# Reading the interface between a minibinder and a sorghum MPN domain

The binder covers a mostly helical surface of an MPN domain-containing protein from Sorghum bicolor, where exposed leucines and a proline lie near several aspartates.

Target: MGADCRYELAQAAYVKLALHALKHPATAVNGLLVGRLVEPSSSPAVVSVIDAVPLSHHPHHLPLLPTLELALTLVEDHFATQGEGLAVVGYYHANPRCDDTDLPPVAKRVGDHIFRYFPRSAVLLVDNKKLEEAVKGKSRDPVAQLYTRDSSKSWRQAGSDGSSQLVLKEPSTNVVLADHVTTKKWEKIVDFDDHLDDISKDWLNPGLLD

Starting binder, 74 residues: SFLSKEDIEELKDFYKELYEEAGDIDALKNNPDFQELLDIAENGSKEEFLKKSKKSTDRYDRILFEYVETLAKR

A model of the two together, with the target as the first chain:
């Protein structure tokens, strides 16, 4: 199922997850990917990822099941009113800049949880070196590595054979990201941790990229 | 009560898992502010719950508040 799926990443989703990582270079960050299955009968099937919802920036935080379930409920309830078929379709993770290694076990646990509700779930791991290059205008490649879950219940890196299962919907998206970095938009992005500390902060980040 | 009987049972399942999440089950169970908020959620009014919740700065109280809000909307 996951091996025959293409993920199209909207500019808003991509820029938000990148800005979240840029805001917190000394810690890990994570968040939810929101989208829909748009061509279920096609081969490959297409998942459109339209938004990202930042969750956490605390290095000691593992997504805890009751807290994760709460975040999923809040996000699903909101996006159910925003468009037909919108749901949580995945998860993103970025390691601290100085410790940018593999997909950590906590990200696989969250991925497994989301997979139960959306079997075509994507897990994105941000590559901090690629992110730095994209911000400097040196690359148009996506800064995230796609992982999908196979029948053996393992999260596997997609596209290692030269095929691309993750595409940016807009080819100029890294240019837009760089522009938002120039205007310091990373300082304004809010996550669920921020919201729990101050309920007036909107972790859906409406209007952030306008 | 502003929560249904079914919602109260879901709330009990939620906070039992939250005790395990906290890592020190007795610390949260014995926290008087958290226990008061739970009692209001189960036995009090919505207005009383909102008033108590606004005074709290504790993360677990806010998690409980957000969860009860999802139940009350359903």
């Amino acid at each position: 199922m996951g091996a025959d799926c293409r993920y199209e990443l909207a500019q808003a989703a991509y820029v938000k997850l990148a800005l979240h990582a840029l805001k917190h270079p000394a810690t890990a960050v994570n968040g939810l990917l929101v989208g829909r299955l748009v061509e279920p009968s096609s081969s490959p099937a297409v998942v459109s990822v339209i938004d990202a919802v930042p969750l956490s920036h605390h290095p000691h935080h593992l997504p805890l099941l009751p807290t994760l379930e709460l975040a999923l409920t809040l996000v699903e309830d909101h996006f159910a009113t925003q468009g037909e078929g919108l749901a949580v379709v995945g998860y993103y993770h970025a390691n601290p800049r100085c410790d940018d290694t593999d997909l950590p076990p906590v990200a696989k646990r969250v991925g497994d949880h989301i997979f139960r509700y959306f079997p075509r779930s994507a897990v994105l791991l941000v590559d901090n070196k690629k992110l730095e290059e994209a911000v400097k205008g040196k690359s148009r490649d996506p800064v995230a590595q796609l992982y999908t879950r196979d029948s053996s219940k393992s999260w596997r890196q997609a596209g290692s054979d030269g095929s691309s299962q993750l595409v940016l919907k807009e080819p100029s998206t890294n240019v837009v990201l760089a522009d938002h970095v120039t205007t310091k938009k990373w300082e304004k992005i809010v996550d669920f941790d921020d919201h729990l500390d101050d309920i007036s902060k909107d972790w859906l980040n409406p209007g952030l990229l306008d | 009560s502003f929560l249904s009987k079914e919602d109260i049972e879901e709330l009990k399942d939620f906070y039992k898992e939250l005790y395990e999440e906290a890592g020190d089950i007795d610390a949260l169970k014995n926290n008087p502010d958290f226990q008061e908020l739970l009692d209001i959620a189960e036995n009090g009014s919505k207005e009383e719950f909102l008033k108590k919740s606004k005074k709290s700065t504790d993360r677990y109280d806010r998690i409980l508040f957000e969860y009860v809000e999802t139940l009350a909307k359903r």

The binder's helix 1 initially rests against target P66, while helix 4 reaches from target L70 and L74 to the stretch around L196. Every structure and binding outcome here is computed, not measured. Each trial is compared with the reference, the best design up to that point.

## 1. E21L and Y67A

Introducing E21L and Y67A sharply lowers predicted affinity. In the reference, binder E21 lies against target L64 and P66 and hydrogen-bonds to T67, while binder Y67 touches target L70. Leucine cannot make that side-chain bond, and alanine has little reach. The variant has no reliable pose, and either loss could be responsible.

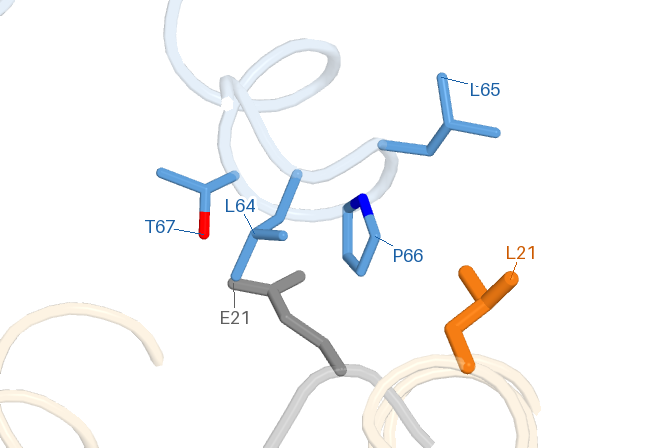
E21L, overlaid on the earlier pose near target L64, P66 and T67, with the old side chain gray, the new one orange and target residues blue. The close-ups each come from a single predicted structure, whose polar contacts are dashed; a bond that most other predictions lack is treated as absent in the text.

## 2. E17D and R62Q

With E17D and R62Q, the binder likely ranks above the reference, and both carry forward. Binder D17 still touches target P66. In helix 4, Q62 gives up arginine's bonds to the backbone of target L196 and D197, packing instead against L196 and I199. Binder I63 also gains target L70. The added nonpolar contact may outweigh the lost bonds.

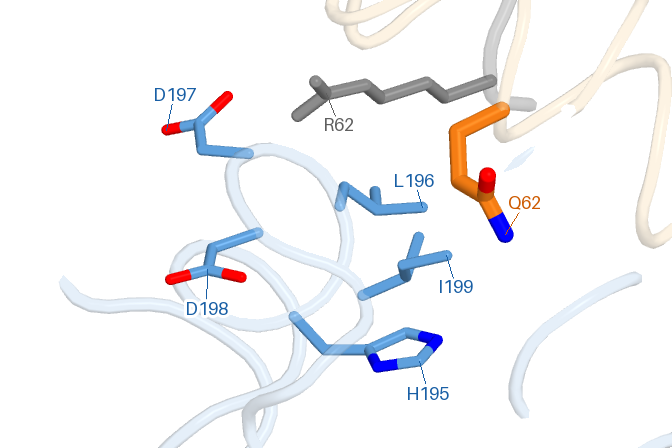
R62Q beside target L196, D197 and I199.

## 3. E21W and R59H

With E21W and R59H, affinity will probably fall steeply. Binder R59, in helix 4, had formed salt bridges with target D193 and D197, which a shorter, mostly neutral histidine is ill suited to replace. Tryptophan also adds bulk where binder E21 met target L64. No dependable pose emerges to separate these explanations.

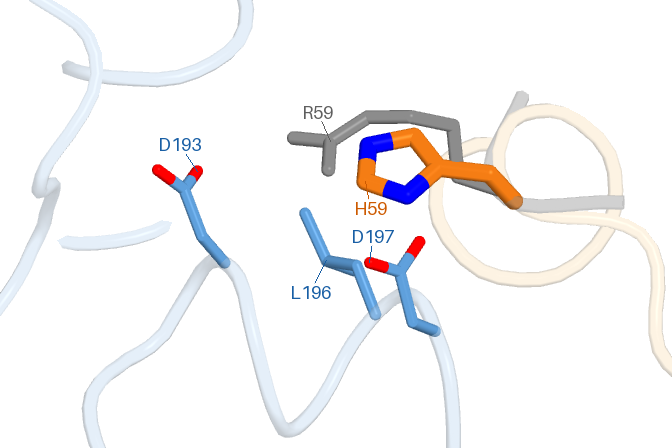
R59H near target D193, L196 and D197.

## 4. Y19E and E66Y

With Y19E and E66Y in place, the target is predicted to be engaged better, and this becomes the reference. Binder position 19 has no steady target contact before or after. In helix 4, Y66 keeps glutamate's contact with target L70 and hydrogen bond to H195, and adds packing against L74, H195 and L196. Tyrosine plausibly suits this site by offering both a broad ring and a polar tip.

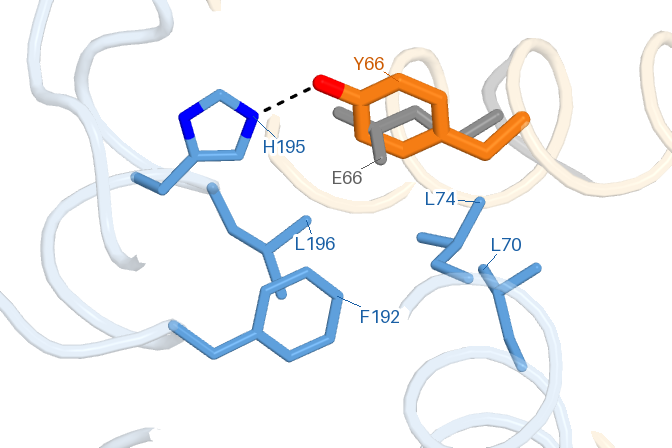
E66Y among target L70, L74, H195 and L196.

## 5. F14L and Y66V

F14L and Y66V send predicted binding far below the reference, with no trustworthy pose. Binder F14, in helix 1, had rested on target P66, and Y66 had spanned four target residues. Valine is probably too short to cover them and has no hydroxyl for target H195.

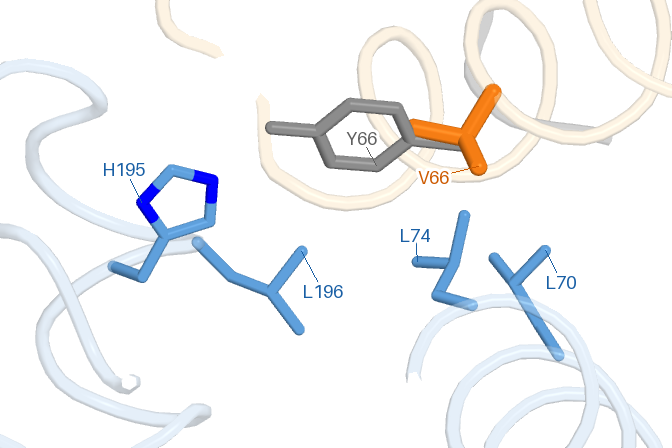
Y66V, overlaid on the earlier pose among target L70, L74, H195 and L196.

## 6. F14L and Q62V

F14L and Q62V leave a weaker predicted binder. Both new side chains keep their partners, target P66 for L14 and target L196 and I199 for V62. However, binder E21 loses target P66, and binder T70 loses target T73. Because a pose survives F14L here, Y66V probably contributes to the larger drop in trial 5.

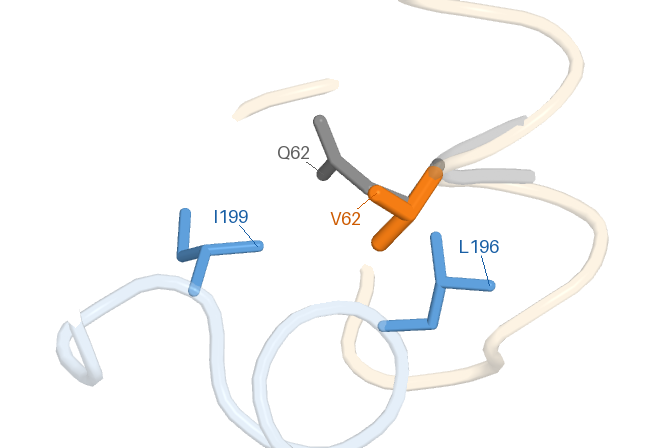
Q62V beside target L196 and I199.

## 7. K51E and Q62H

Introducing K51E and Q62H raises predicted affinity, and both are kept. Binder position 51, in helix 3, makes no steady target contact in either form. Binder H62 retains the packing on target I199 and trades packing on L196 for a hydrogen bond to its backbone. A compact ring that can donate a hydrogen bond may fit well here, though K51E could also contribute.

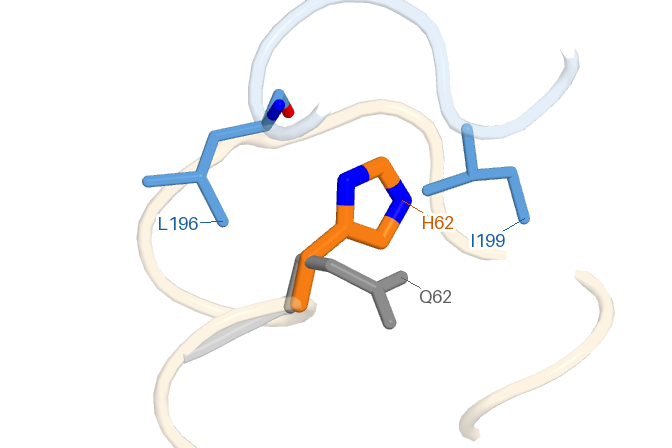
Q62H beside target L196 and I199.

## 8. Y15R and F65Y

With Y15R and F65Y, the binder likely ranks below the reference. Neither original residue steadily touches the target. Binder Y65 now reaches target I199 and R15 remains out of contact, while binder L18 loses target P66. Replacing Y15 might disturb the packing of helix 1, but the contacts do not settle the cause.

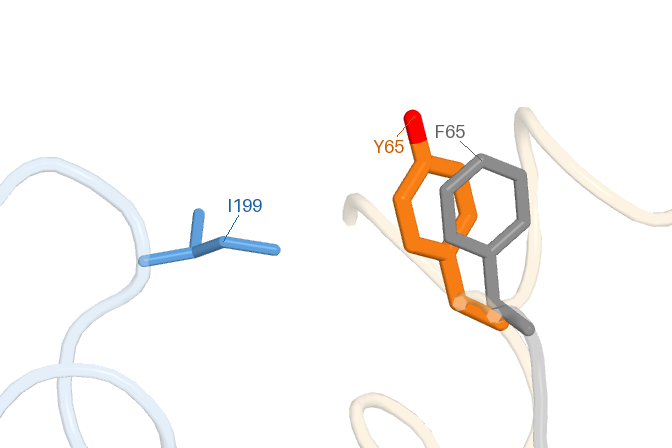
F65Y near target I199.

## 9. R59F and H62F

Given R59F and H62F, affinity is expected to drop greatly, and no credible pose remains. Phenylalanine can replace neither binder R59's salt bridges to target D193 and D197 nor binder H62's bond to the target L196 backbone. This acidic edge probably needs polar partners.

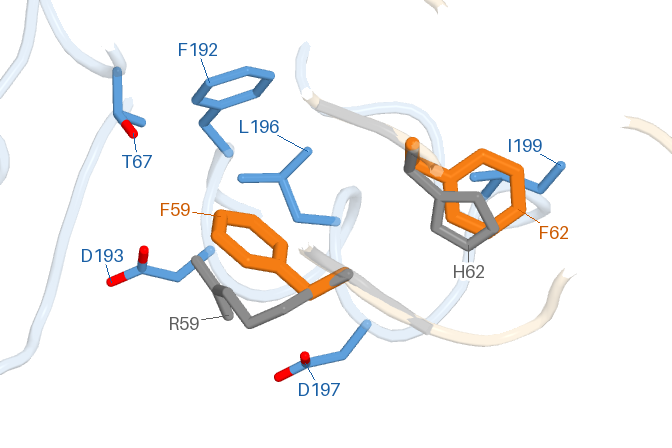
R59F and H62F, overlaid on the earlier pose near target D193, L196, D197 and I199.

## 10. H62R and E69I

With H62R and E69I in place, the modelled binder engages the target less well. Binder R62 keeps histidine's contacts and adds packing on target L196 and a bond to the D197 backbone, while position 69 stays out of steady contact. These contacts do not explain the decline. Immobilizing a flexible arginine may be costly, or isoleucine may suit the helix surface less well.

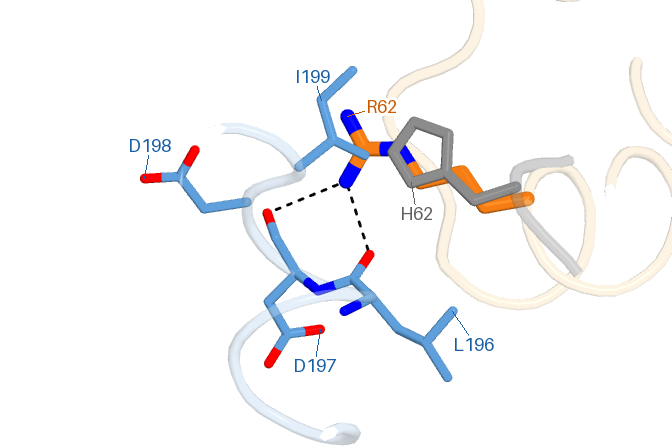
H62R beside target L196, D197 and I199.

## 11. K12E and Y67K

K12E and Y67K bring predicted binding up, giving a new reference. Binder position 12 has no steady target contact either way. Binder K67 only grazes target L70, where tyrosine had packed, and binder L18 loses target P66. The contacts offer no explanation for the gain, but the aromatic ring at binder position 67 appears dispensable.

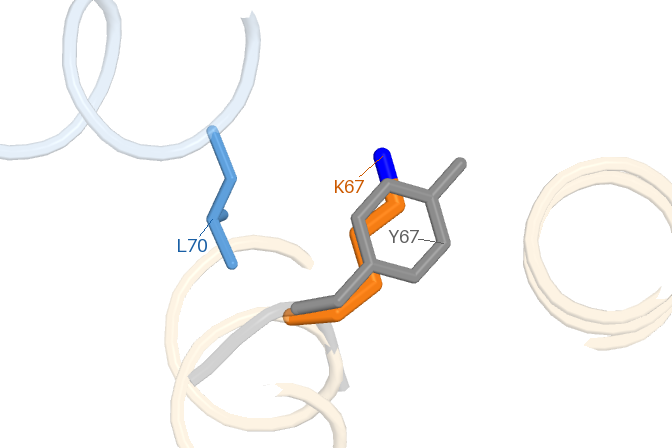
Y67K beside target L70.

## 12. Y66D and K67V

Y66D and K67V leave a much weaker predicted binder. Binder D66 still touches target L70 and L74 and bonds to H195, but loses L196. Binder V67 and F14 now pack on target L70, and binder F65 on I199, without making up the difference. A small, charged aspartate is probably a poor cover for this leucine-rich patch.

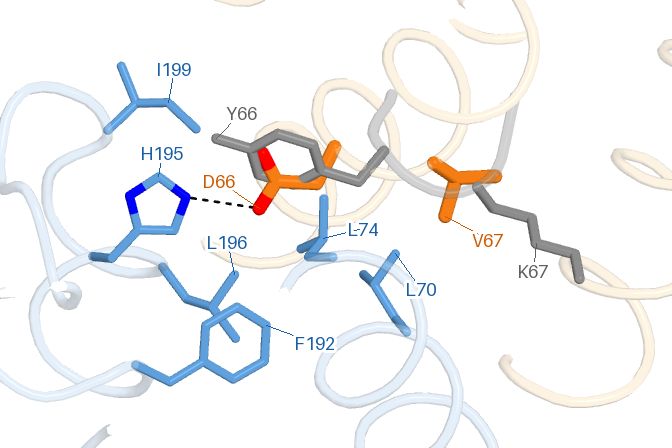
Y66D and K67V near target L70, L74, H195 and L196.

## 13. D17L and I63Y

Introducing D17L and I63Y greatly lowers predicted affinity. Binder L17 packs on target P66, which aspartate only brushed, and binder Y63 adds target L70 to isoleucine's partners, T67 and L196. Despite other gains, binder E21 loses target P66 and its bond to the T67 backbone, and binder Y66 loses target L196. The larger side chains may displace their neighbors.

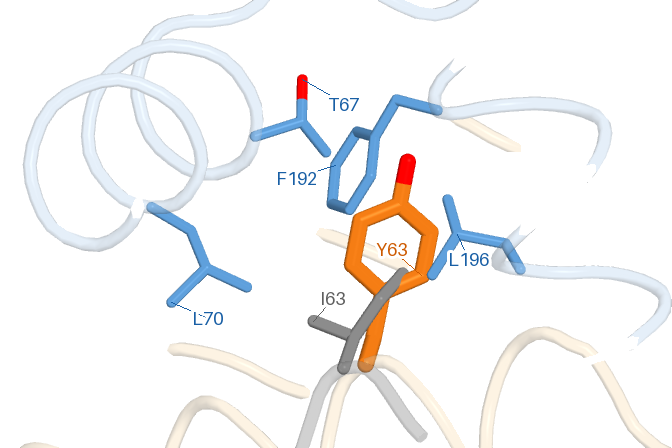
I63Y among target T67, L70 and L196.

## 14. L18E and R59G

With L18E and R59G, the binder likely ranks far below the reference and has no convincing pose. Glycine removes binder R59's salt bridges and its packing on target L196, and may loosen helix 4. Glutamate puts a charge where binder L18 lightly touched target P66 and T67. Either could do harm.

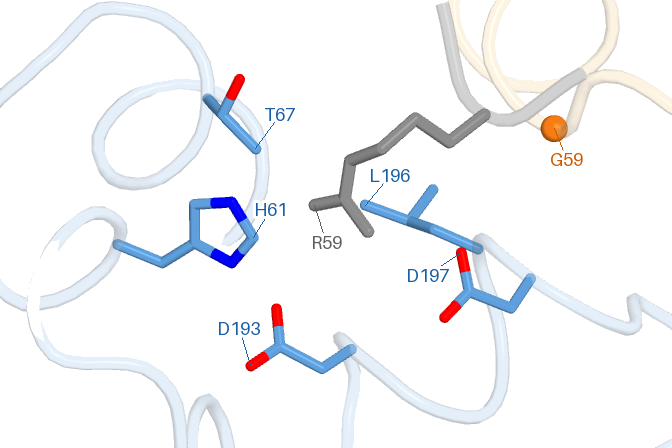
R59G, overlaid on the earlier pose near target D193, L196 and D197.

## 15. E21Y and R59E

With E21Y and R59E, affinity will probably decrease sharply. Binder Y21 packs on target L64, L65 and P66 but loses glutamate's hydrogen bonds to T67. Binder E59 still touches target L196, yet the salt bridges are gone and its negative charge sits near target D197. Lost bonds and repulsion plausibly both contribute.

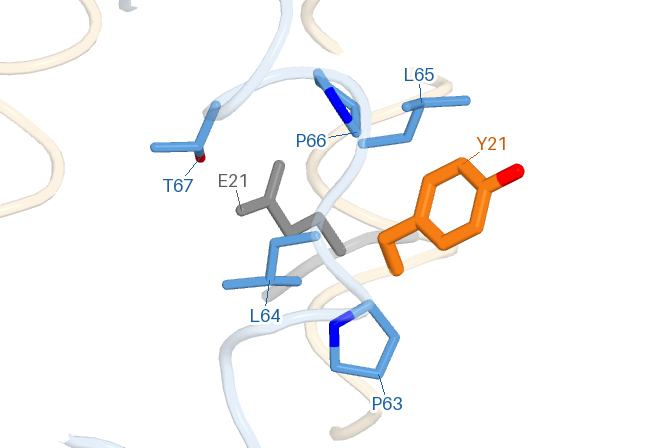
E21Y beside target L64, L65, P66 and T67.

## 16. Y66R and K73S

With Y66R and K73S in place, predicted engagement is poorer. Binder R66 keeps target L70, L74 and the bond to H195 and gains I199, but no longer packs on H195 or L196. Binder S73 loses lysine's faint contact with target D77. Although a few contacts appear elsewhere, arginine seems to fill this site less well than tyrosine.

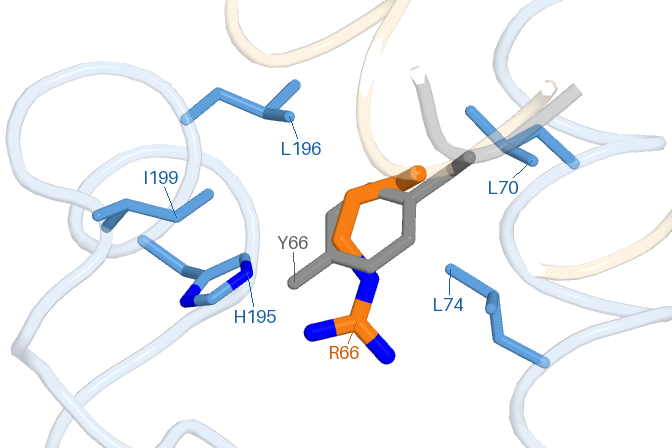
Y66R among target L70, L74, H195, L196 and I199.

## What the predictions favor

The best design comes from trial 11 and carries K12E, E17D, Y19E, K51E, R62H, E66Y and Y67K. It has a confidently modelled interface and is predicted to bind far better than the start.

Final binder: SFLSKEDIEELEDFYKDLEEEAGDIDALKNNPDFQELLDIAENGSKEEFLEKSKKSTDRYDHILFYKVETLAKR

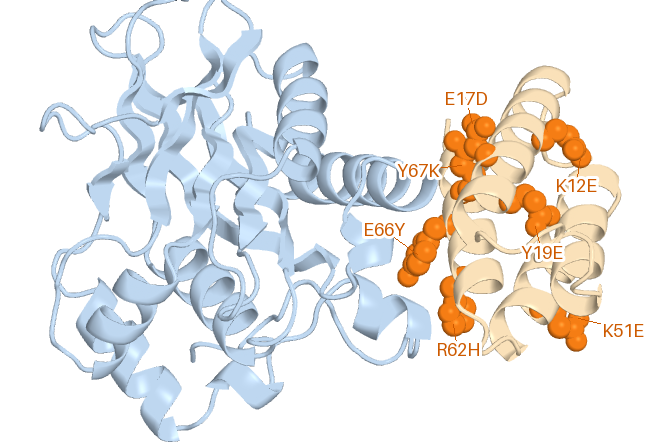
The final complex, with the target pale blue, the binder pale orange and side chains that differ from the start as orange spheres.

Substitutions always came in pairs, so preferences at single positions are inferences. At the center, the predictions favor tyrosine at binder position 66, covering target L70, L74 and L196 while bonding to H195. Beside it, binder I63 supplies moderate nonpolar bulk against target T67 and L196, and binder T70 touches target T73.

At the acidic edge, they favor arginine at binder position 59 for target D193 and D197, and histidine at 62 for the target L196 backbone and I199. On helix 1, they favor F14 against target P66 and a glutamate at 21 that hydrogen-bonds to target T67.

The predictions argue against replacing binder E21 or R59, shrinking Y66, or enlarging I63. Extra contacts alone are a poor guide, especially when they come at the expense of these anchors.